Antibody mutations against ribonuclease P protein component 4

The target is ribonuclease P protein component 4 from the TACK group of archaea, possibly just one domain of it. Its site combines helical surfaces, loops and an arginine-bearing strand.

Target sequence: MPSGHIHDMKEVREIAERNIRELLDLALKIFHKDRELARRYVDMAFRIAMKTRTRIPKEYKRLVCRKCRNLLIPGVNCRVRLQPRREPHVVVTCLNCGRMVRYLIKRRRKSSMEPLTETKS

Starting antibody Fv, VH and VL: VH: EVQLVQSGAEVKKPGESLKISCKGSGYPVNYFAIGWVRQMPGKGLEWMGMIYPVIDETRYSPSFQGQVTISADKSITTAYLQWSSLKASDTAMYYCARFPQKYVDNLDFPWGQGTLVTVSS VL: DIVMTQTPLSSPVTLGQPASISCRSSQSLLHSDGDTYLSWLQQRPGQPPRLLIYKVSTRESGVPDRFSGSGAGTDFTLKISRVEAEDVGVYYCMQDLQYPYTFGGGTKVEIK

Modelled complex:
């Protein structure tokens, strides 16, 4: 009979992660038809994450605004701007709430772009 | 420094299928719409359509609706253009590009190097 | 669909002399946000297109100031004040106001 505290929490987090992924995938799928419903799915995913102490999966982090919980789709509901400086970076701004996130652009020989810094607004 | 690298030239016969690719690097191409452009020999540019990979949304020019399939694989940051049955009239240079979008500032307009498709008996 | 019409089809020019290319759209390219969504592209022989000018008159970074764009509504012009050998190629206007995006037929600039 499974009753261990660790087993229960691991199983809860695995189920929660699956549900979060499903909600975020639904949000992305419905976005072009109903943006407010997409926002509600994102909000539900965040509520599950908070309740179960589960992180939003890495592949979705750049797709959601952590402040207003809207999807972040460039050219639609967020602004993307290259800021040329000594350390070039991209600024992503949620057009609903104004939250800004910065992604540093790595030079040469980088196969992926990862956030090195995150600007809080 | 977004780069779009296309698959190599193809020589095909009428009736064969084909799938060509456009791989993004430098900045996550999955956040942006990737468009495809045909240039027939000695002719101008024709916008074929585009895909927003993150929301799996495609849009086709009416002239190309039903003639080609535009798709993407988000996991490897690659967009595709494919034909189920090539015709000699499909002989052309095909470009992918990240087209200008509302709210996307100071990012360049990168084009792939082109993929020459030759369809002949 | 928005039809883009370019004239001339070919523009042979003496080195150092100006060139002027016209583009007309079948409807206004002015968006409700106050911007006009007309771009100019250059395609040098054997190369992919590249952006020269966007929003009618804004030069892309790295584009020489001998290239200038003007116009409003449905009528637009690209000017090259002094044509250089490297300017040989085909120039396209493009609208990205609405889908499907459309291009002009192209204008070949060549040295005579």
């Amino acid at each position: 009979m499974p009753s261990g505290h660790i087993h229960d929490m691991k199983e809860v987090r695995e189920i929660a992660e699956r549900n979060i992924r499903e909600l975020l995938d639904l949000a992305l799928k419905i976005f072009h038809k109903d943006r407010e419903l997409a926002r509600r799915y994102v909000d539900m995913a965040f509520r599950i994450a908070m309740k179960t102490r589960t992180r939003i999966p890495k592949e979705y982090k750049r797709l959601v605004c952590r402040k207003c919980r809207n999807l972040l789709i460039p050219g639609v509901n967020c602004r993307v701007r290259l800021q040329p400086r000594r350390e070039p970076h991209v600024v992503v701004t949620c057009l609903n709430c104004g939250r800004m996130v910065r992604y540093l652009i790595k030079r040469r020989r980088k196969s992926s772009m990862e956030p090195l810094t995150e600007t809080k607004s | 420094e977004v780069q779009l690298v296309q698959s190599g030239a193809e020589v095909k016969k009428p009736g064969e299928s084909l799938k060509i690719s456009c791989k993004g690097s430098g900045y996550p191409v999955n956040y942006f719409a990737i468009g495809w452009v045909r240039q027939m020999p000695g002719k101008g540019l024709e916008w074929m359509g585009m895909i927003y990979p993150v929301i799996d949304e495609t849009r086709y020019s009416p002239s190309f609706q039903g003639q080609v399939t535009i798709s993407a694989d988000k996991s490897i940051t690659t967009a595709y253009l494919q034909w189920s049955s090539l015709k000699a009239s499909d002989t052309a240079m095909y470009y992918c590009a990240r087209f200008p979008q509302k709210y996307v500032d100071n990012l360049d307009f990168p084009w792939g190097q082109g993929t020459l498709v030759t369809v002949s008996s | 669909d928005i039809v883009m019409t370019q004239t001339p089809l070919s523009s042979p020019v003496t080195l150092g002399q100006p060139a002027s290319i016209s583009c007309r759209s079948s409807q206004s390219l002015l968006h409700s946000d106050g911007d006009t969504y007309l771009s100019w592209l250059q395609q040098r022989p054997g190369q992919p297109p590249r952006l020269l000018i966007y929003k009618v008159s804004t030069r892309e970074s790295g584009v020489p100031d001998r290239f200038s764009g003007s116009g409003a509504g449905t009528d637009f012009t690209l000017k090259i004040s002094r044509v250089e050998a490297e300017d040989v190629g085909v120039y396209y206007c493009m609208q990205d106001l609405q889908y499907p995006y459309t291009f002009g037929g192209g204008t070949k600039v060549e040295i005579k």

All structures and binding effects here are computed, not measured. Numbering is sequential along each chain, and antibody residues are marked VH or VL.

At the start, the first two VH binding loops rest on target residues including L28, F31, L63, I73 and P74, while the third runs along the target strand from R79 to L82. Each mutant is built on the current lead, the best design so far.

Is VH Q101H with Y103P a predicted gain, a loss or neutral for binding? A large loss. In the current lead, VH Q101 hydrogen-bonds to the backbone of target P74. VH Y103 lies against target G75, R79 and L95 and pairs its backbone with target V80. The mutant cannot be placed reliably. Proline lacks an amide hydrogen and may disrupt that pairing, although the histidine could also contribute.

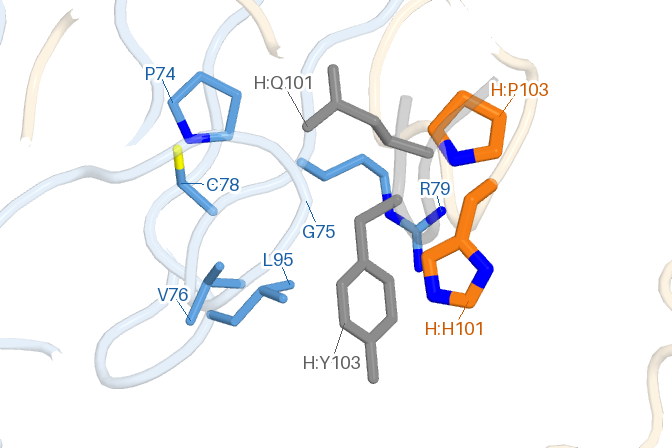
VH Q101H and Y103P are laid onto the earlier pose near target P74, G75, R79 and L95, with old side chains gray, new ones orange and target residues blue. These views use one predicted model apiece and draw its polar contacts as dashes; the discussion ignores those that don't recur across predictions.

Does VH I55V with Y103V sacrifice predicted binding strength? Yes, a great deal. VH I55 sits among target L28, F31 and I73, and the mutant finds no dependable pose. Both valines are smaller than the residues they replace, so they may leave hydrophobic surface uncovered.

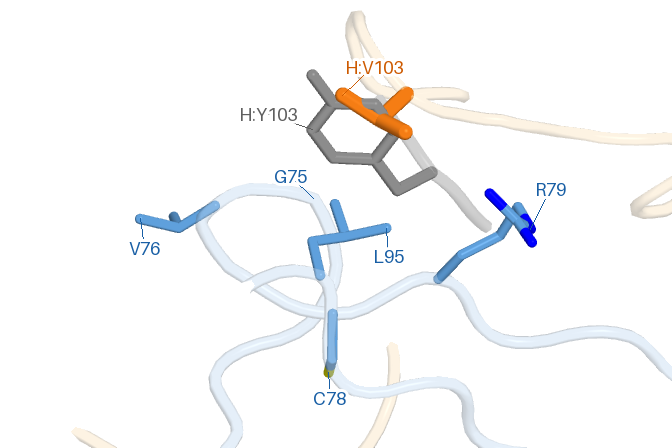
VH Y103V is shown with target G75, R79 and L95.

Would VH Y31H with K102H be expected to bind less well than the current lead? Yes, far less well. VH Y31 rests on target R62, L63 and P74, whereas VH K102 only grazes target G75. The new contacts are uncertain, but histidine may cover the leucine and proline less effectively than tyrosine.

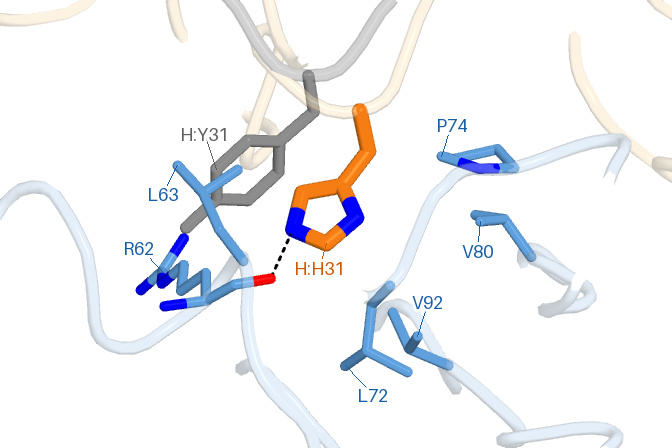
VH Y31H is shown with target R62, L63 and P74.

Is VH Y103V with N106Y predicted to be a poorer binder? Yes, much poorer. VH N106 touches target L82 and hydrogen-bonds to its backbone, a fit that bulky tyrosine may not reproduce. However, the ring of VH Y103 is gone too, and no trustworthy structure emerges to suggest which matters more.

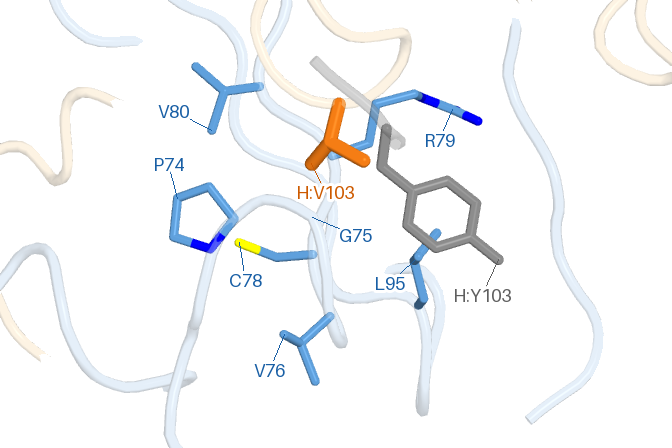
VH Y103V is shown with target G75, R79, V80 and L95.

Does VH F32Y with L107D count as a gain, a loss or neutral in modelled binding? A loss. VH F32 contacts target P74 and V80, and VH L107 contacts target L82. The mutant's placement is unclear, but a hydroxyl and a carboxylate plausibly suit these nonpolar partners poorly.

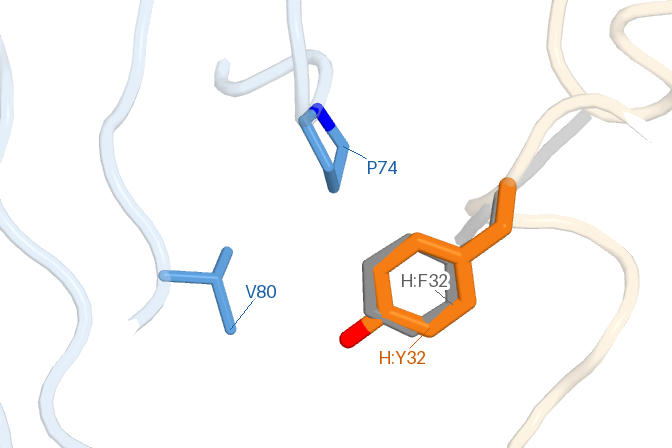
VH F32Y is shown with target P74 and V80.

Does VH Y52I with D108E give up computed binding strength? No, it improves, and this mutant becomes the current lead. VH position 52 only brushes target I73 and V76 before and after, and VH position 108 has no lasting contact either way. Elsewhere, VH Y27, F32 and L107 lose their packing against target V90, V80 and L82, respectively. The contacts do not explain the gain.

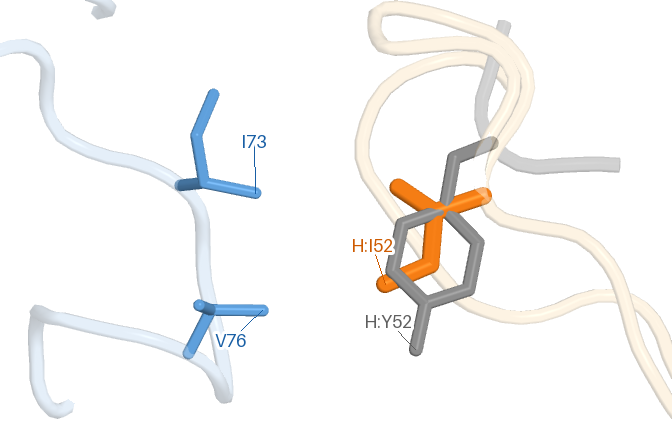
VH Y52I is shown with target I73 and V76.

Would VH V54Y with Y103W bind less well in the prediction? Yes, less well. VH position 54 keeps target L28 and adds L63. The tryptophan retains the contacts of VH Y103 and adds target V76, while VH F32 regains target V80. The pose shifts, however, so the larger rings may add contacts at the expense of overall fit.

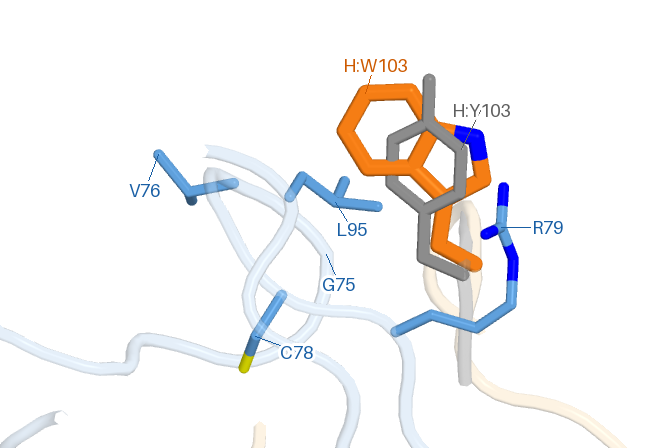
VH Y103W is shown with target G75, V76, R79 and L95.

Is VH Q101W with D105E modelled as a poorer binder than the current lead? Yes, far poorer. VH Q101 bonds to the backbone of target P74, and VH D105 leans on target R81 while pairing its backbone with target V80 and L82. The mutant has no convincing pose. Charge is unchanged, so added bulk or the loss of the glutamine amide may be responsible.

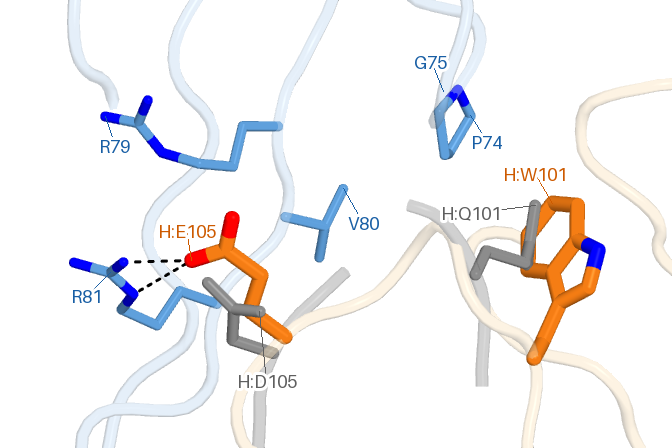
VH Q101W and D105E are shown with target P74, R79, V80 and R81.

Should VH V54W with I55Y be called a predicted gain, a loss or neutral? A large loss. VH V54 meets target L28, while VH I55 nestles against target L28, F31 and I73 and hydrogen-bonds through its backbone to target H32. The new arrangement is unresolved, but large aromatic rings may crowd this patch.

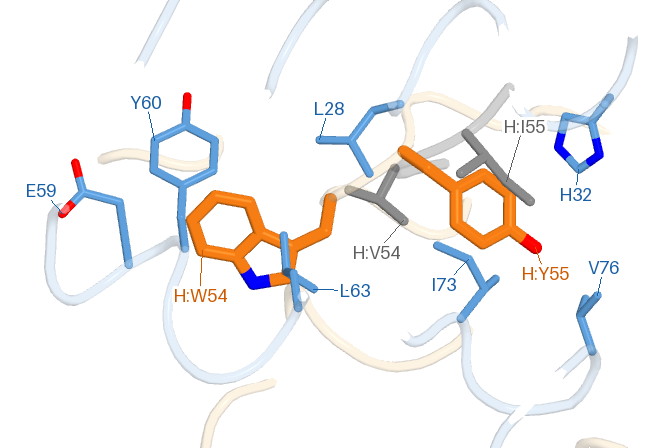
VH V54W and I55Y are shown with target L28, H32, L63 and I73.

Does VH P28G with V29F sacrifice expected binding strength? No, it improves, and both mutations join the current lead. VH position 28 trades a faint touch on target R62 for one on target M113, and VH position 29 makes no steady contact before or after. An altered loop shape might help, but direct contacts offer no explanation.

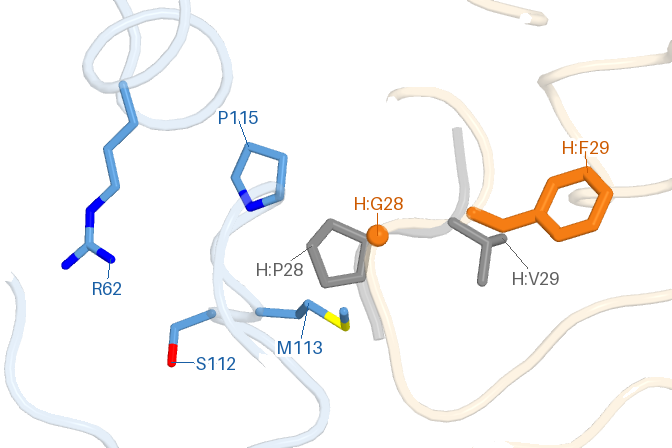
VH P28G and V29F are shown with target R62 and M113.

Would VH Y103L with E108L be expected to bind less well? Yes, far less well. VH E108 has no regular target partner, whereas VH Y103 still covers target G75, R79 and L95. Although the mutant cannot be positioned with confidence, the result fits a preference for tyrosine's flat ring there.

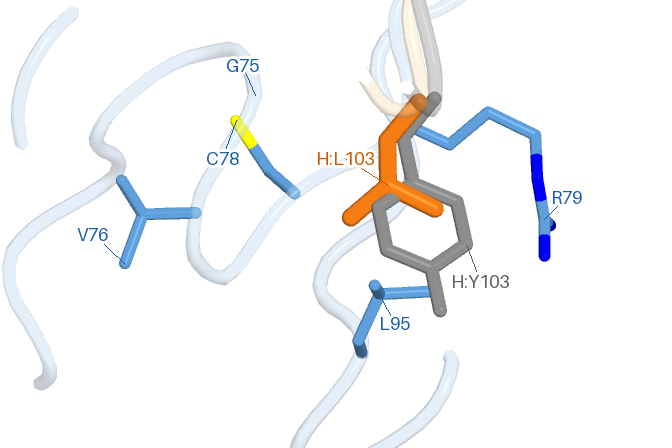
VH Y103L is shown with target G75, R79 and L95.

Is VH I55Y with Q101Y a poorer binder in the prediction? Yes, much poorer. The tyrosines replace an isoleucine fitted against target L28, F31 and I73 and a glutamine bonded to the backbone of target P74. No reliable complex results, and either ring could be too bulky.

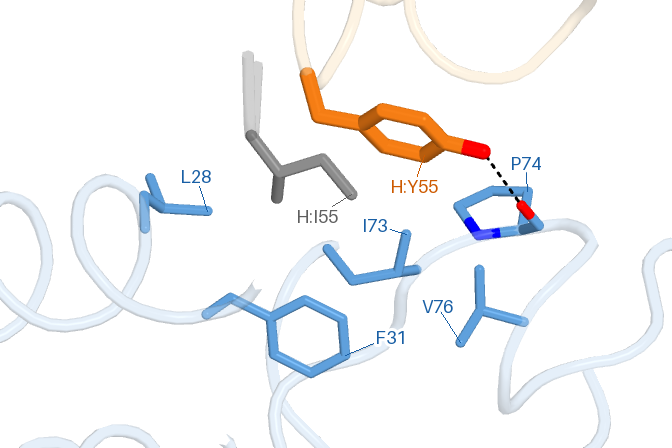
VH I55Y is shown with target L28, F31 and I73.

Is VH Y31F with E108V a gain, a loss or neutral for computed binding? A loss. Phenylalanine keeps tyrosine's contacts with target L63 and P74, and VH position 108 still lacks a stable partner. Yet the pose moves, and VH Q101 loses its hydrogen bond to target P74, which may account for the decline.

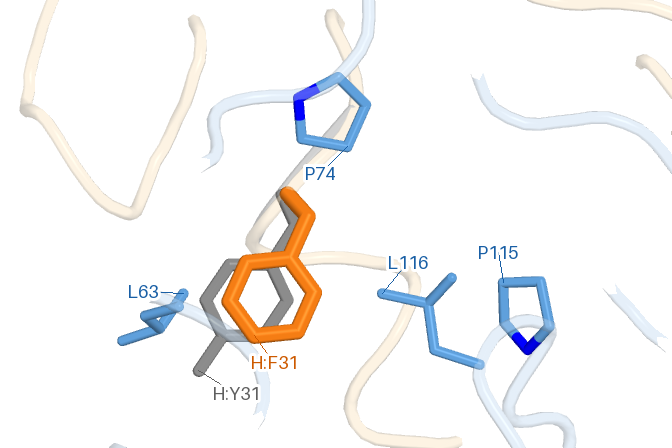
VH Y31F is shown with target L63 and P74.

Does VH I52E with D56S cost predicted binding strength? Yes, a great deal. VH I52 only skims target I73 and V76, as VH D56 does target H32, and the mutant's contacts are undetermined. A charge beside those hydrophobic residues may be costly, though the serine's effect cannot be separated.

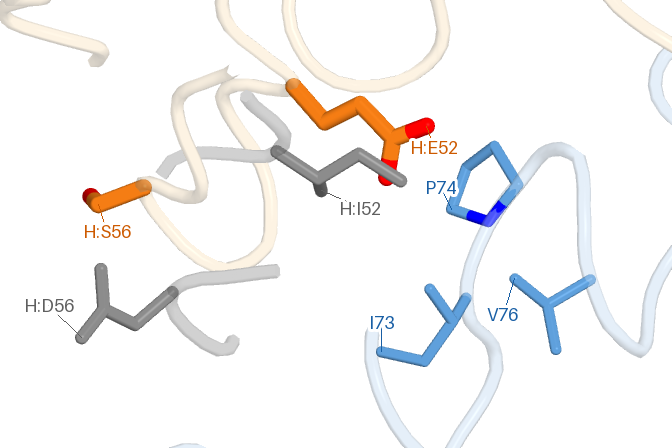
VH I52E and D56S are shown with target I73, P74 and V76.

Would VH I52Y with VL D96N bind less well than the current lead? No, it is predicted to bind better, and both mutations are kept. Where isoleucine made only glancing contact, the restored tyrosine rests against target I73 and hydrogen-bonds to the backbone of target P74. VL position 96 has no persistent contact in either form. The new bond may help, but VH Y52 lacked it at the start, so its value probably depends on the other mutations.

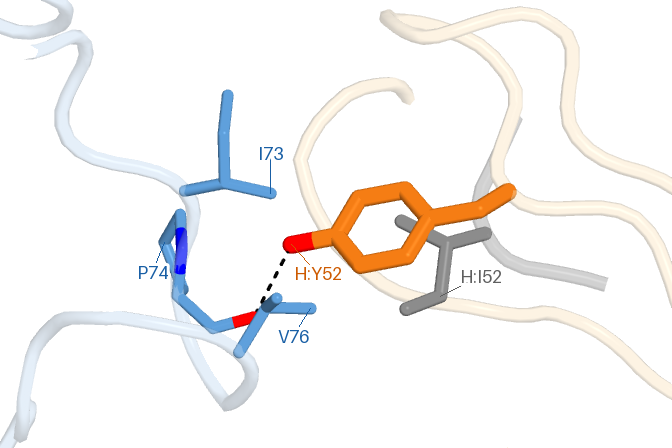
VH I52Y is shown with target I73, P74 and V76.

This mutant is the best overall, differing from the start by VH P28G, V29F and D108E and VL D96N. It is predicted to bind far better than the start, with moderate confidence in the modelled interface.

Final sequence: VH: EVQLVQSGAEVKKPGESLKISCKGSGYGFNYFAIGWVRQMPGKGLEWMGMIYPVIDETRYSPSFQGQVTISADKSITTAYLQWSSLKASDTAMYYCARFPQKYVDNLEFPWGQGTLVTVSS VL: DIVMTQTPLSSPVTLGQPASISCRSSQSLLHSDGDTYLSWLQQRPGQPPRLLIYKVSTRESGVPDRFSGSGAGTDFTLKISRVEAEDVGVYYCMQNLQYPYTFGGGTKVEIK

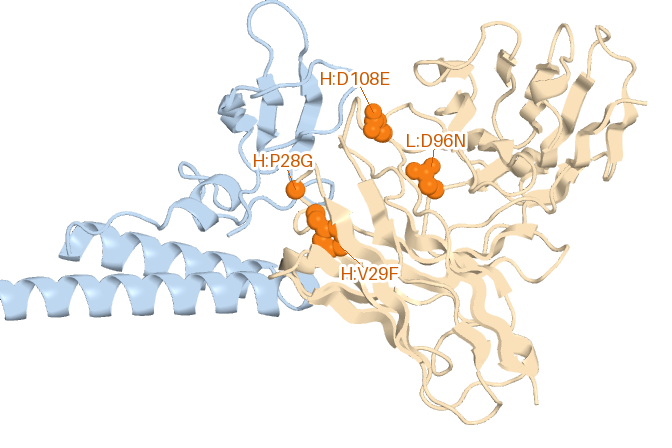
The final complex shows the target in pale blue and the antibody in pale orange, with side chains that differ from the start as orange spheres.

The predictions favor a binder that follows the target strand. Tyrosine at VH 103 covers target G75, R79 and L95, aspartate at VH 105 forms salt bridges with target R79 and R81, and both pair their backbones with target V80. VH Q101 and Y52 offer hydrogen bonds to the backbone of target P74, as VH N106 does to target L82. Nearby, aromatic VH Y31 and F32 cover target L63 and P74, while aliphatic VH V54 and I55 suit the patch of target L28, F31 and I73.

The predictions disfavor replacing VH Y103, putting large rings at VH 54, 55 or 101, and placing acids beside hydrophobic surface at VH 52 or 107. Because the mutations come in pairs, these individual preferences remain inferences. The favored mutants keep the central residues and change positions that previously had little or no target contact.